A nanobody interface with the photosystem I assembly protein Ycf3

The starting design was a nanobody modelled against a largely helical face of the flowering-plant protein Ycf3. Residues are numbered sequentially along each chain, without an antibody numbering scheme.

Target sequence: MPRSRINANFIDKTSSIVANILLRIIPTTSGEKKAFTYYRDGTTYSDRGEQAILQGDSEIAEAWFDQAAEYWKQAIALSPGNYIEAHNWLKITRRFE

Starting nanobody: QVQLVESGGGLVQAGDSLRLSCAASGRIDSNYPMGWFRQAPGKERERVASINSRGSYTDYADSVKGRFTISRDNAKRTLYLQMNTLKPEDTAVYYCAAADLRRGRYWGQGTQVTVSS

The predicted pose of the binder on its target:
């Protein structure tokens, strides 16, 4: 059924990006826990990259995006069906290769 | 290829609130990080607030923390800035910005905000 210890309690609003992340990331095994850590780190670095590109710092942004890509590839490798937003980002930014 | 049009600026008194809007149009196949910048006469353009493409992370200049709130509606391609407790120091032209992850920033033409004592 669901990954549901937190989610099944009282908050089942799963349409937001944040809610979807929480639903996918509540780990039940050490592999899922490790994948969650990688996913969270990728999100942190992509946020930094987005801040940098918005400020006009494209070289800095590229470095943060490269780091985000490394973490998101690791999360996807450990849990291939669970990080669709990271997968789509890697496609859009052409960072799968 | 993205056009940004700001609205909602005006003349207000110190302590008042304003809400700015920025409508994005053109070829946007994915959401972009967006932000508000401002430029007072004789000063450089400075970041006021930014929001990531997902709408889940925001950042603010220290001078506006607690008073301004950035938000976005990705379905409407619209960025907002709620400005509360306005001060004369907030007087500036406010610009909407969006950044393509690969190509750089796009700017609107700006909307004037003037806060009188």
């Amino acid at each position: 059924m669901p990954r549901s210890r937190i989610n099944a309690n009282f908050i089942d609003k799963t349409s937001s990006i944040v809610a979807n992340i929480l639903l996918r990331i509540i780990p039940t095994t050490s592999g899922e826990k490790k994948a969650f850590t990688y996913y969270r780190d990728g999100t942190t670095y992509s946020d930094r990259g987005e801040q940098a590109i918005l400020q006009g710092d494209s070289e800095i942004a590229e470095a943060w995006f490269d780091q985000a890509a490394e973490y998101w590839k690791q999360a996807i490798a450990l849990s291939p069906g669970n990080y669709i937003e990271a997968h789509n980002w890697l496609k859009i930014t052409r960072r799968f290769e | 290829q993205v056009q940004l049009v700001e609205s909602g600026g005006g003349l207000v008194q110190a302590g008042d609130s304003l809400r700015l809007s920025c409508a994005a149009s053109g070829r946007i196949d994915s959401n972009y990080p967006m932000g508000w910048f401002r430029q007072a006469p004789g000063k450089e353009r400075e970041r006021v607030a930014s929001i990531n493409s997902r709408g889940s992370y925001t950042d603010y200049a220290d001078s506006v923390k607690g008073r301004f709130t950035i938000s976005r509606d990705n379905a409407k391609r619209t960025l907002y800035l709620q400005m509360n407790t306005l001060k004369p120091e907030d007087t500036a032209v406010y610009y909407c910005a969006a950044a393509d992850l690969r190509r750089g920033r796009y700017w609107g033409q700006g909307t004037q905000v003037t806060v009188s004592s």

The binder's CDR1, CDR2 and framework Arg47 lay along the target helix running through Asp47, Glu50, Gln51 and Gln55. CDR3 covered Ile53 and Leu54 of that helix and extended to the target's Phe65, Trp89, Thr93 and Arg94. All structures and binding outcomes described here were computed rather than measured. Each trial made one or two replacements in the template, the best design up to that point.

Trial 1. P33A and S56G were introduced together. In the binder, Pro33 of CDR1 had rested against the target's Glu50, while Ser56 of CDR2 had no lasting contact. According to the prediction, the pair improved the hold on the target, and both entered the template. Ala33 reached Leu54 as well as Glu50, and Gly56 remained free. Removing the proline ring may have let CDR1 settle against the helix, but neither replacement can be credited alone.

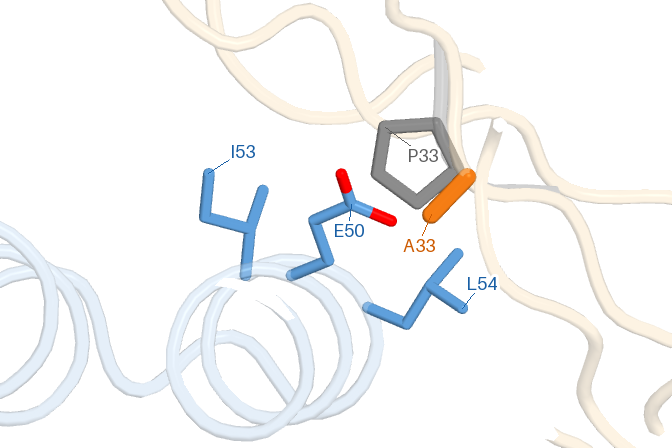
P33A near the target's Glu50, Ile53 and Leu54, with the old side chain gray, the new one orange and target residues blue. Dashes in these pictures mark polar contacts in a single prediction; the text goes by what most predictions agree on, which may be fewer bonds.

Trial 2. D100F replaced a CDR3 aspartate that only grazed the target's Ile53. Predicted affinity rose, and Phe100 was carried forward. The new ring also merely brushed Ile53, and the binder's Arg102 lost contact with Ile92, so the contacts do not explain the gain.

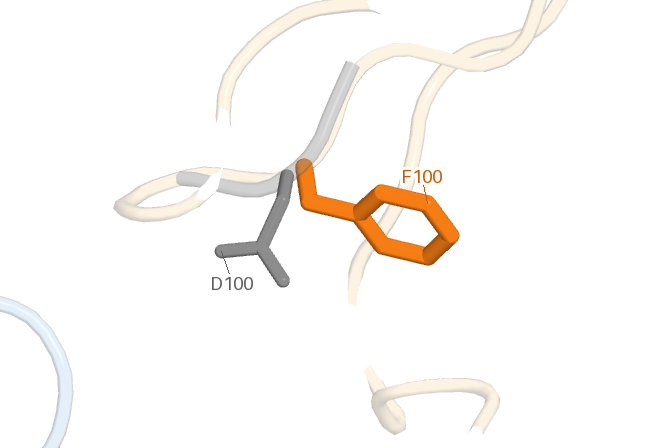
D100F, with no target residue close enough to be drawn.

Trial 3. L101S shortened a CDR3 leucine that had lain against the target's Phe65, Trp89 and Thr93. Computed binding was higher, and Ser101 joined the template. The serine stayed against Phe65 and hydrogen-bonded to Glu62 and Arg95. Its neighbour Arg102 gained a salt bridge to Asp66, a hydrogen bond from its backbone to Glu62, and another to the backbone of Thr93. A small polar residue probably allowed the loop to engage the charged rim of this hydrophobic patch.

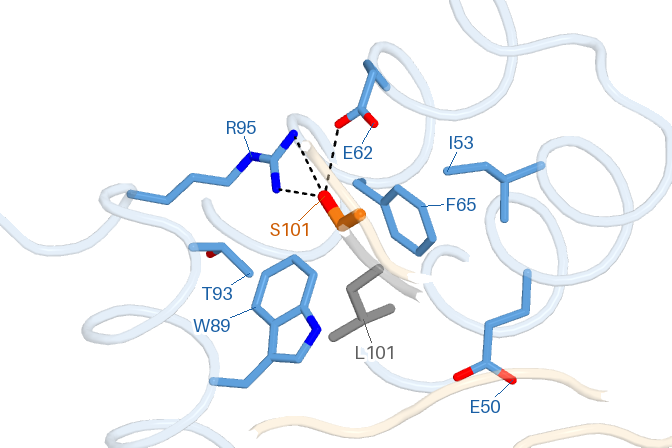
L101S among target residues including Glu62, Phe65, Trp89, Thr93 and Arg95.

Trial 4. R105S removed a CDR3 arginine that lay along the target's Leu54 and hydrogen-bonded to the backbone of Leu54 and Gln55. The variant was predicted to hold the target far less well and was set aside. It could not be placed reliably on the target. Serine was presumably too short to reach the end of the helix, where exposed carbonyls suit a positively charged donor.

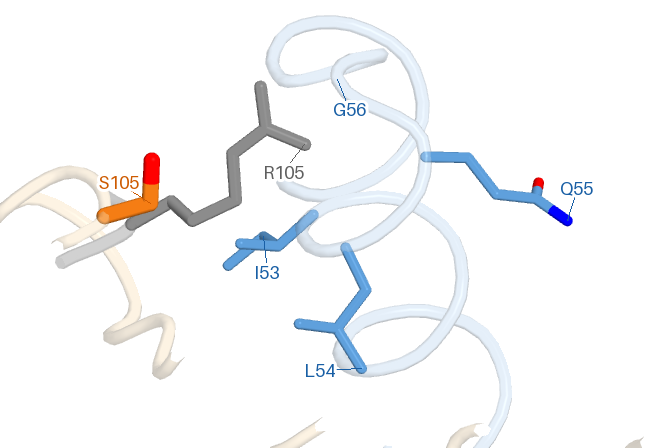
R105S beside the target's Ile53, Leu54, Gln55 and Gly56.

Trial 5. N52T was combined with S101R. Asn52 of CDR2 had hydrogen-bonded to the target's Asp47, and Ser101 had engaged Glu62, Arg95 and Phe65. Modelled affinity fell sharply, leaving the template unchanged. No dependable binding arrangement emerged. Threonine may have fallen short of Asp47, or arginine may have crowded the site beside Arg95, but the effects could not be separated.

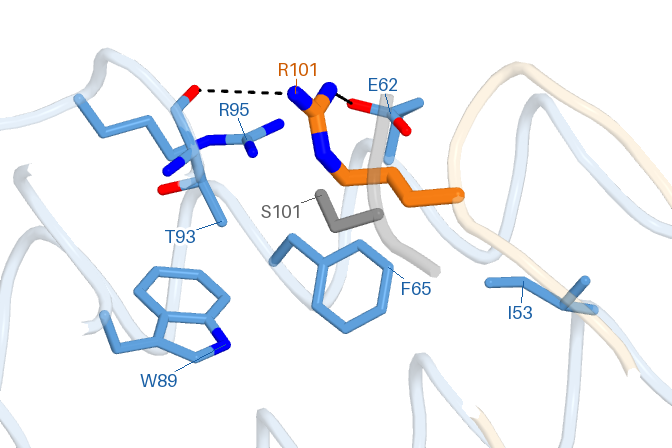
S101R near the target's Glu62, Phe65, Trp89 and Arg95.

Trial 6. S101W alone put a large aromatic residue in place of the serine linked to the target's Glu62 and Arg95. Predicted binding was much lower, and the serine was retained. Trp101 bonded to Glu62 and touched Phe65 and Thr93, but lost Arg95, while the binder's Arg102 lost its polar links to Glu62, Asp66 and Thr93. The bulky ring probably displaced the loop.

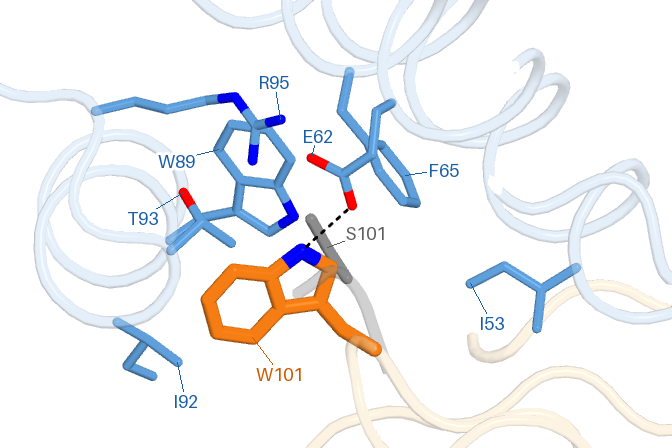
S101W among target residues including Glu62, Phe65, Thr93 and Arg95.

Trial 7. Y57F removed the hydroxyl from a CDR2 tyrosine resting on the target's Gln51. The prediction left the binder about as able to hold the target as before, and the template kept Tyr57. Phe57 made the same contact, suggesting that the hydroxyl contributed little.

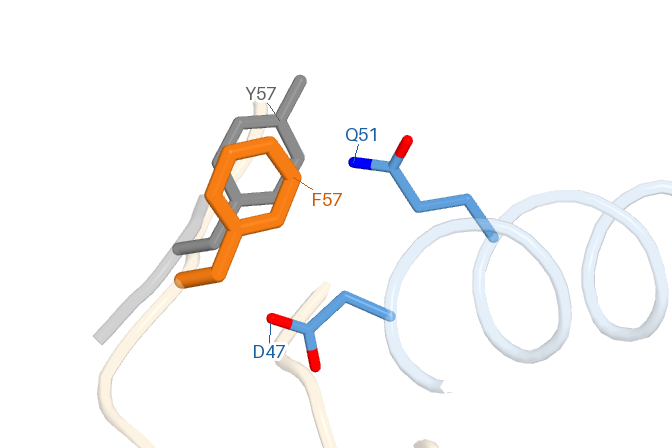
Y57F near the target's Asp47 and Gln51.

Trial 8. R105K substituted lysine for the arginine that touched the target's Leu54 and bonded to the Leu54 and Gln55 backbone. Computed affinity dropped steeply, so Arg105 remained. The binder's position on the target became uncertain. Positive charge alone was apparently insufficient, perhaps because lysine lacks arginine's broad, flat hydrogen-bonding group.

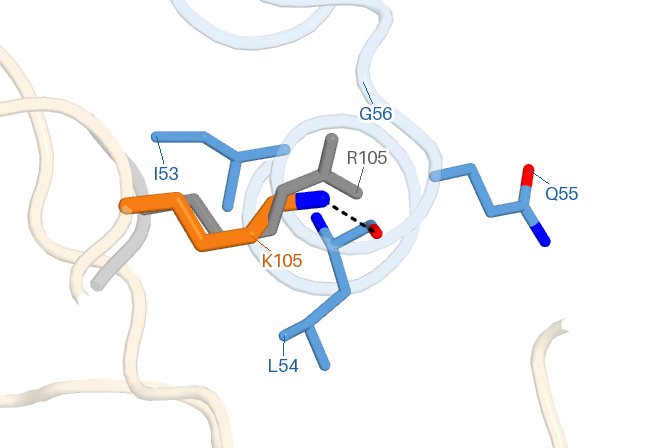
R105K beside the target's Ile53, Leu54, Gln55 and Gly56.

Trial 9. S53G removed the side chain of a CDR2 serine that bonded to the target's Glu50 through both hydroxyl and backbone. Modelled binding was far lower, and the replacement was discarded. Only the backbone bond survived. The hydroxyl probably helped secure the carboxylate, and glycine may also have loosened the loop.

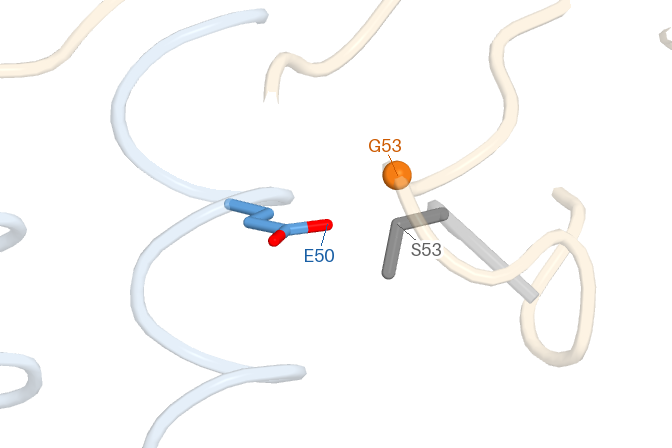
S53G next to the target's Glu50.

Trial 10. S30T added a methyl group to a CDR1 serine touching the target's Ile92. The binder was predicted to hold the target better, and this variant became the template. Thr30 met both Trp89 and Ile92, plausibly covering more of their nonpolar surface. The gain came even though the binder's Arg102 lost its salt bridge to Asp66.

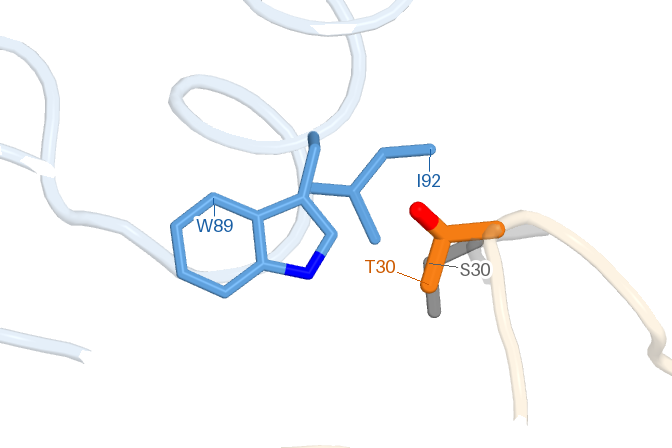
S30T beside the target's Trp89 and Ile92.

Trial 11. R105K was tested in the new template, where Arg105 lay against the target's Leu54 and bonded to its backbone. Expected affinity fell greatly, and arginine was kept. Lys105 preserved both interactions, but the binder's Arg47 left Gln55 and its Arg54 lost a salt bridge to Glu85, although Arg102 regained Asp66. Arginine may have set the binder's overall seating more precisely, but the local contacts did not explain the loss.

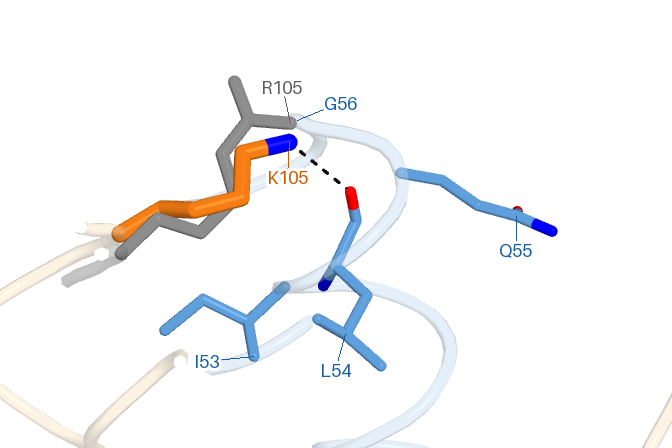
R105K in the Thr30 template, near the target's Ile53, Leu54, Gln55 and Gly56.

Trial 12. R102W replaced a CDR3 arginine that bonded to the target's Glu62 and Thr93 while lying near the like charges of Arg94 and Arg95. Computed binding was much lower, and the template stood. Trp102 leaned on Ile92 and Thr93 without those hydrogen bonds, and the binder's distant Ser53 lost its bonds to Glu50. Any relief from repulsion was apparently outweighed by a shift across the interface.

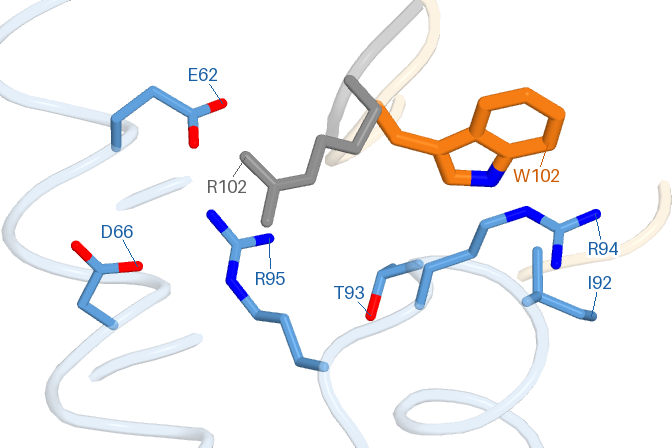
R102W among the target's Glu62, Asp66, Ile92, Thr93, Arg94 and Arg95.

Trial 13. R54H altered a CDR2 arginine that by then hydrogen-bonded to the target's Tyr39 and formed a salt bridge with Glu85. The predicted hold on the target was essentially unchanged, and Arg54 stayed. His54 made only glancing contact with Glu85, implying that those polar interactions added little.

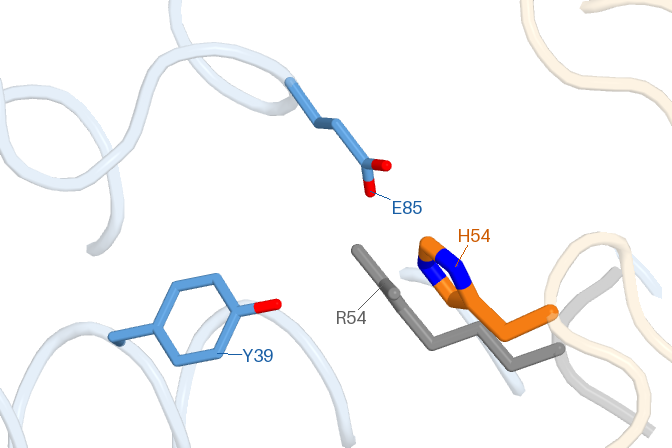
R54H near the target's Tyr39 and Glu85.

Trial 14. S53V and R102K were made together, changing the serine bonded to the target's Glu50 and the arginine bonded to Glu62 and Thr93. Modelled affinity declined markedly, and neither was adopted. The complex had no convincing arrangement. Valine lacks the hydroxyl that served Glu50, and lysine may have fitted Thr93 poorly, but either or both could have been responsible.

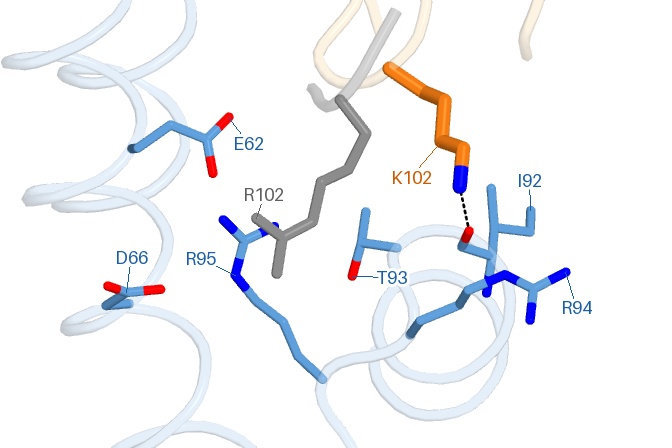
R102K near the target's Glu62, Thr93, Arg94 and Arg95.

Trial 15. F100W enlarged the CDR3 phenylalanine that skimmed the target's Ile53. Predicted binding was lower, so Phe100 was retained. Trp100 likewise hardly met Ile53, while the binder's Arg54 and Arg102 shifted their contacts. Since phenylalanine surpassed both aspartate and tryptophan with so little contact, this position may act through loop shape.

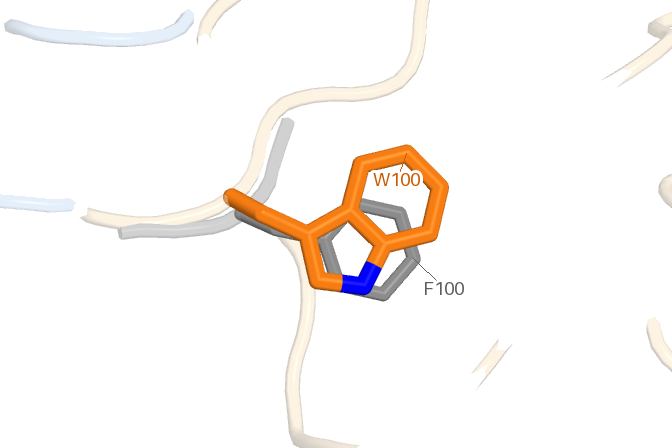
F100W, with no target residue near enough to be shown.

Trial 16. S101I placed a branched hydrophobic residue where serine bonded to the target's Glu62 and Arg95. According to the prediction, the hold weakened greatly, and Ser101 was kept. Ile101 touched Phe65, Trp89 and Thr93, as the original leucine had, but lost serine's hydrogen bonds, and Arg102 lost its backbone bond to Glu62. Hydrophobic contact apparently could not replace this polar network.

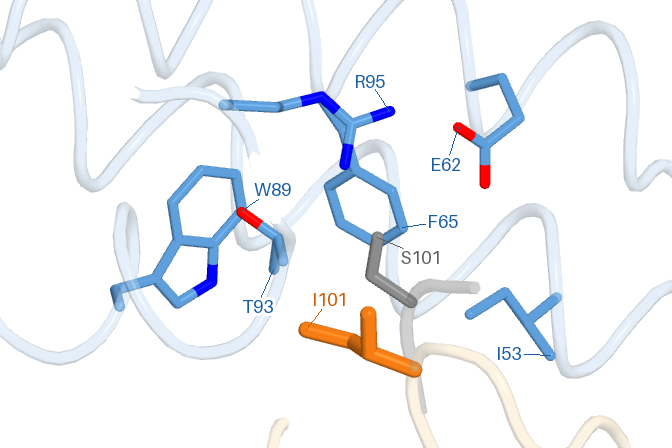
S101I among target residues including Glu62, Phe65, Trp89, Thr93 and Arg95.

The best design overall came from trial 10 and carried S30T, P33A, S56G, D100F and L101S. It was predicted to bind far better than the starting nanobody, with a confidently modelled interface.

Final nanobody: QVQLVESGGGLVQAGDSLRLSCAASGRIDTNYAMGWFRQAPGKERERVASINSRGGYTDYADSVKGRFTISRDNAKRTLYLQMNTLKPEDTAVYYCAAAFSRRGRYWGQGTQVTVSS

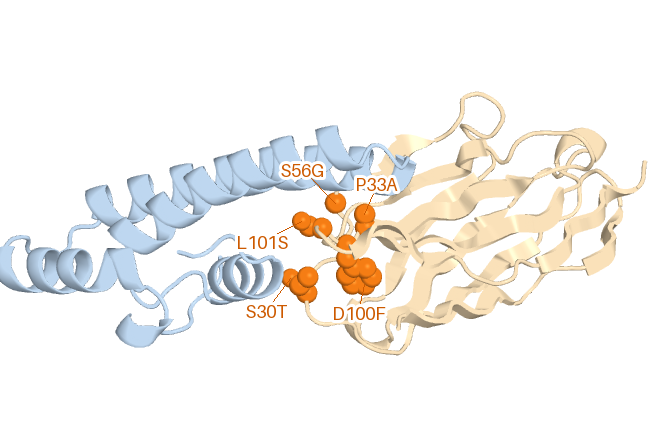
The final complex, with the target pale blue, the binder pale orange and the side chains that differ from the start as orange spheres.

The predictions favored a binder anchored by precise polar contacts. Position 53 was best with serine, whose hydroxyl met the target's Glu50, and position 105 with arginine, against Leu54 and its backbone. Position 101 preferred a small polar residue bonding to Glu62 and Arg95, alongside Arg102, which engaged Glu62 and Thr93 despite the nearby positive charges. Threonine at 30 suited the target's Trp89 and Ile92, and phenylalanine was preferred at 100 for reasons the contacts left unclear. Ala33 and Gly56 were supported only as a pair, while positions 54 and 57 tolerated histidine and phenylalanine, respectively. The predictions argued against larger hydrophobic residues at 101, tryptophan at 100 or 102, loss of the Ser53 side chain, and serine or even lysine at 105.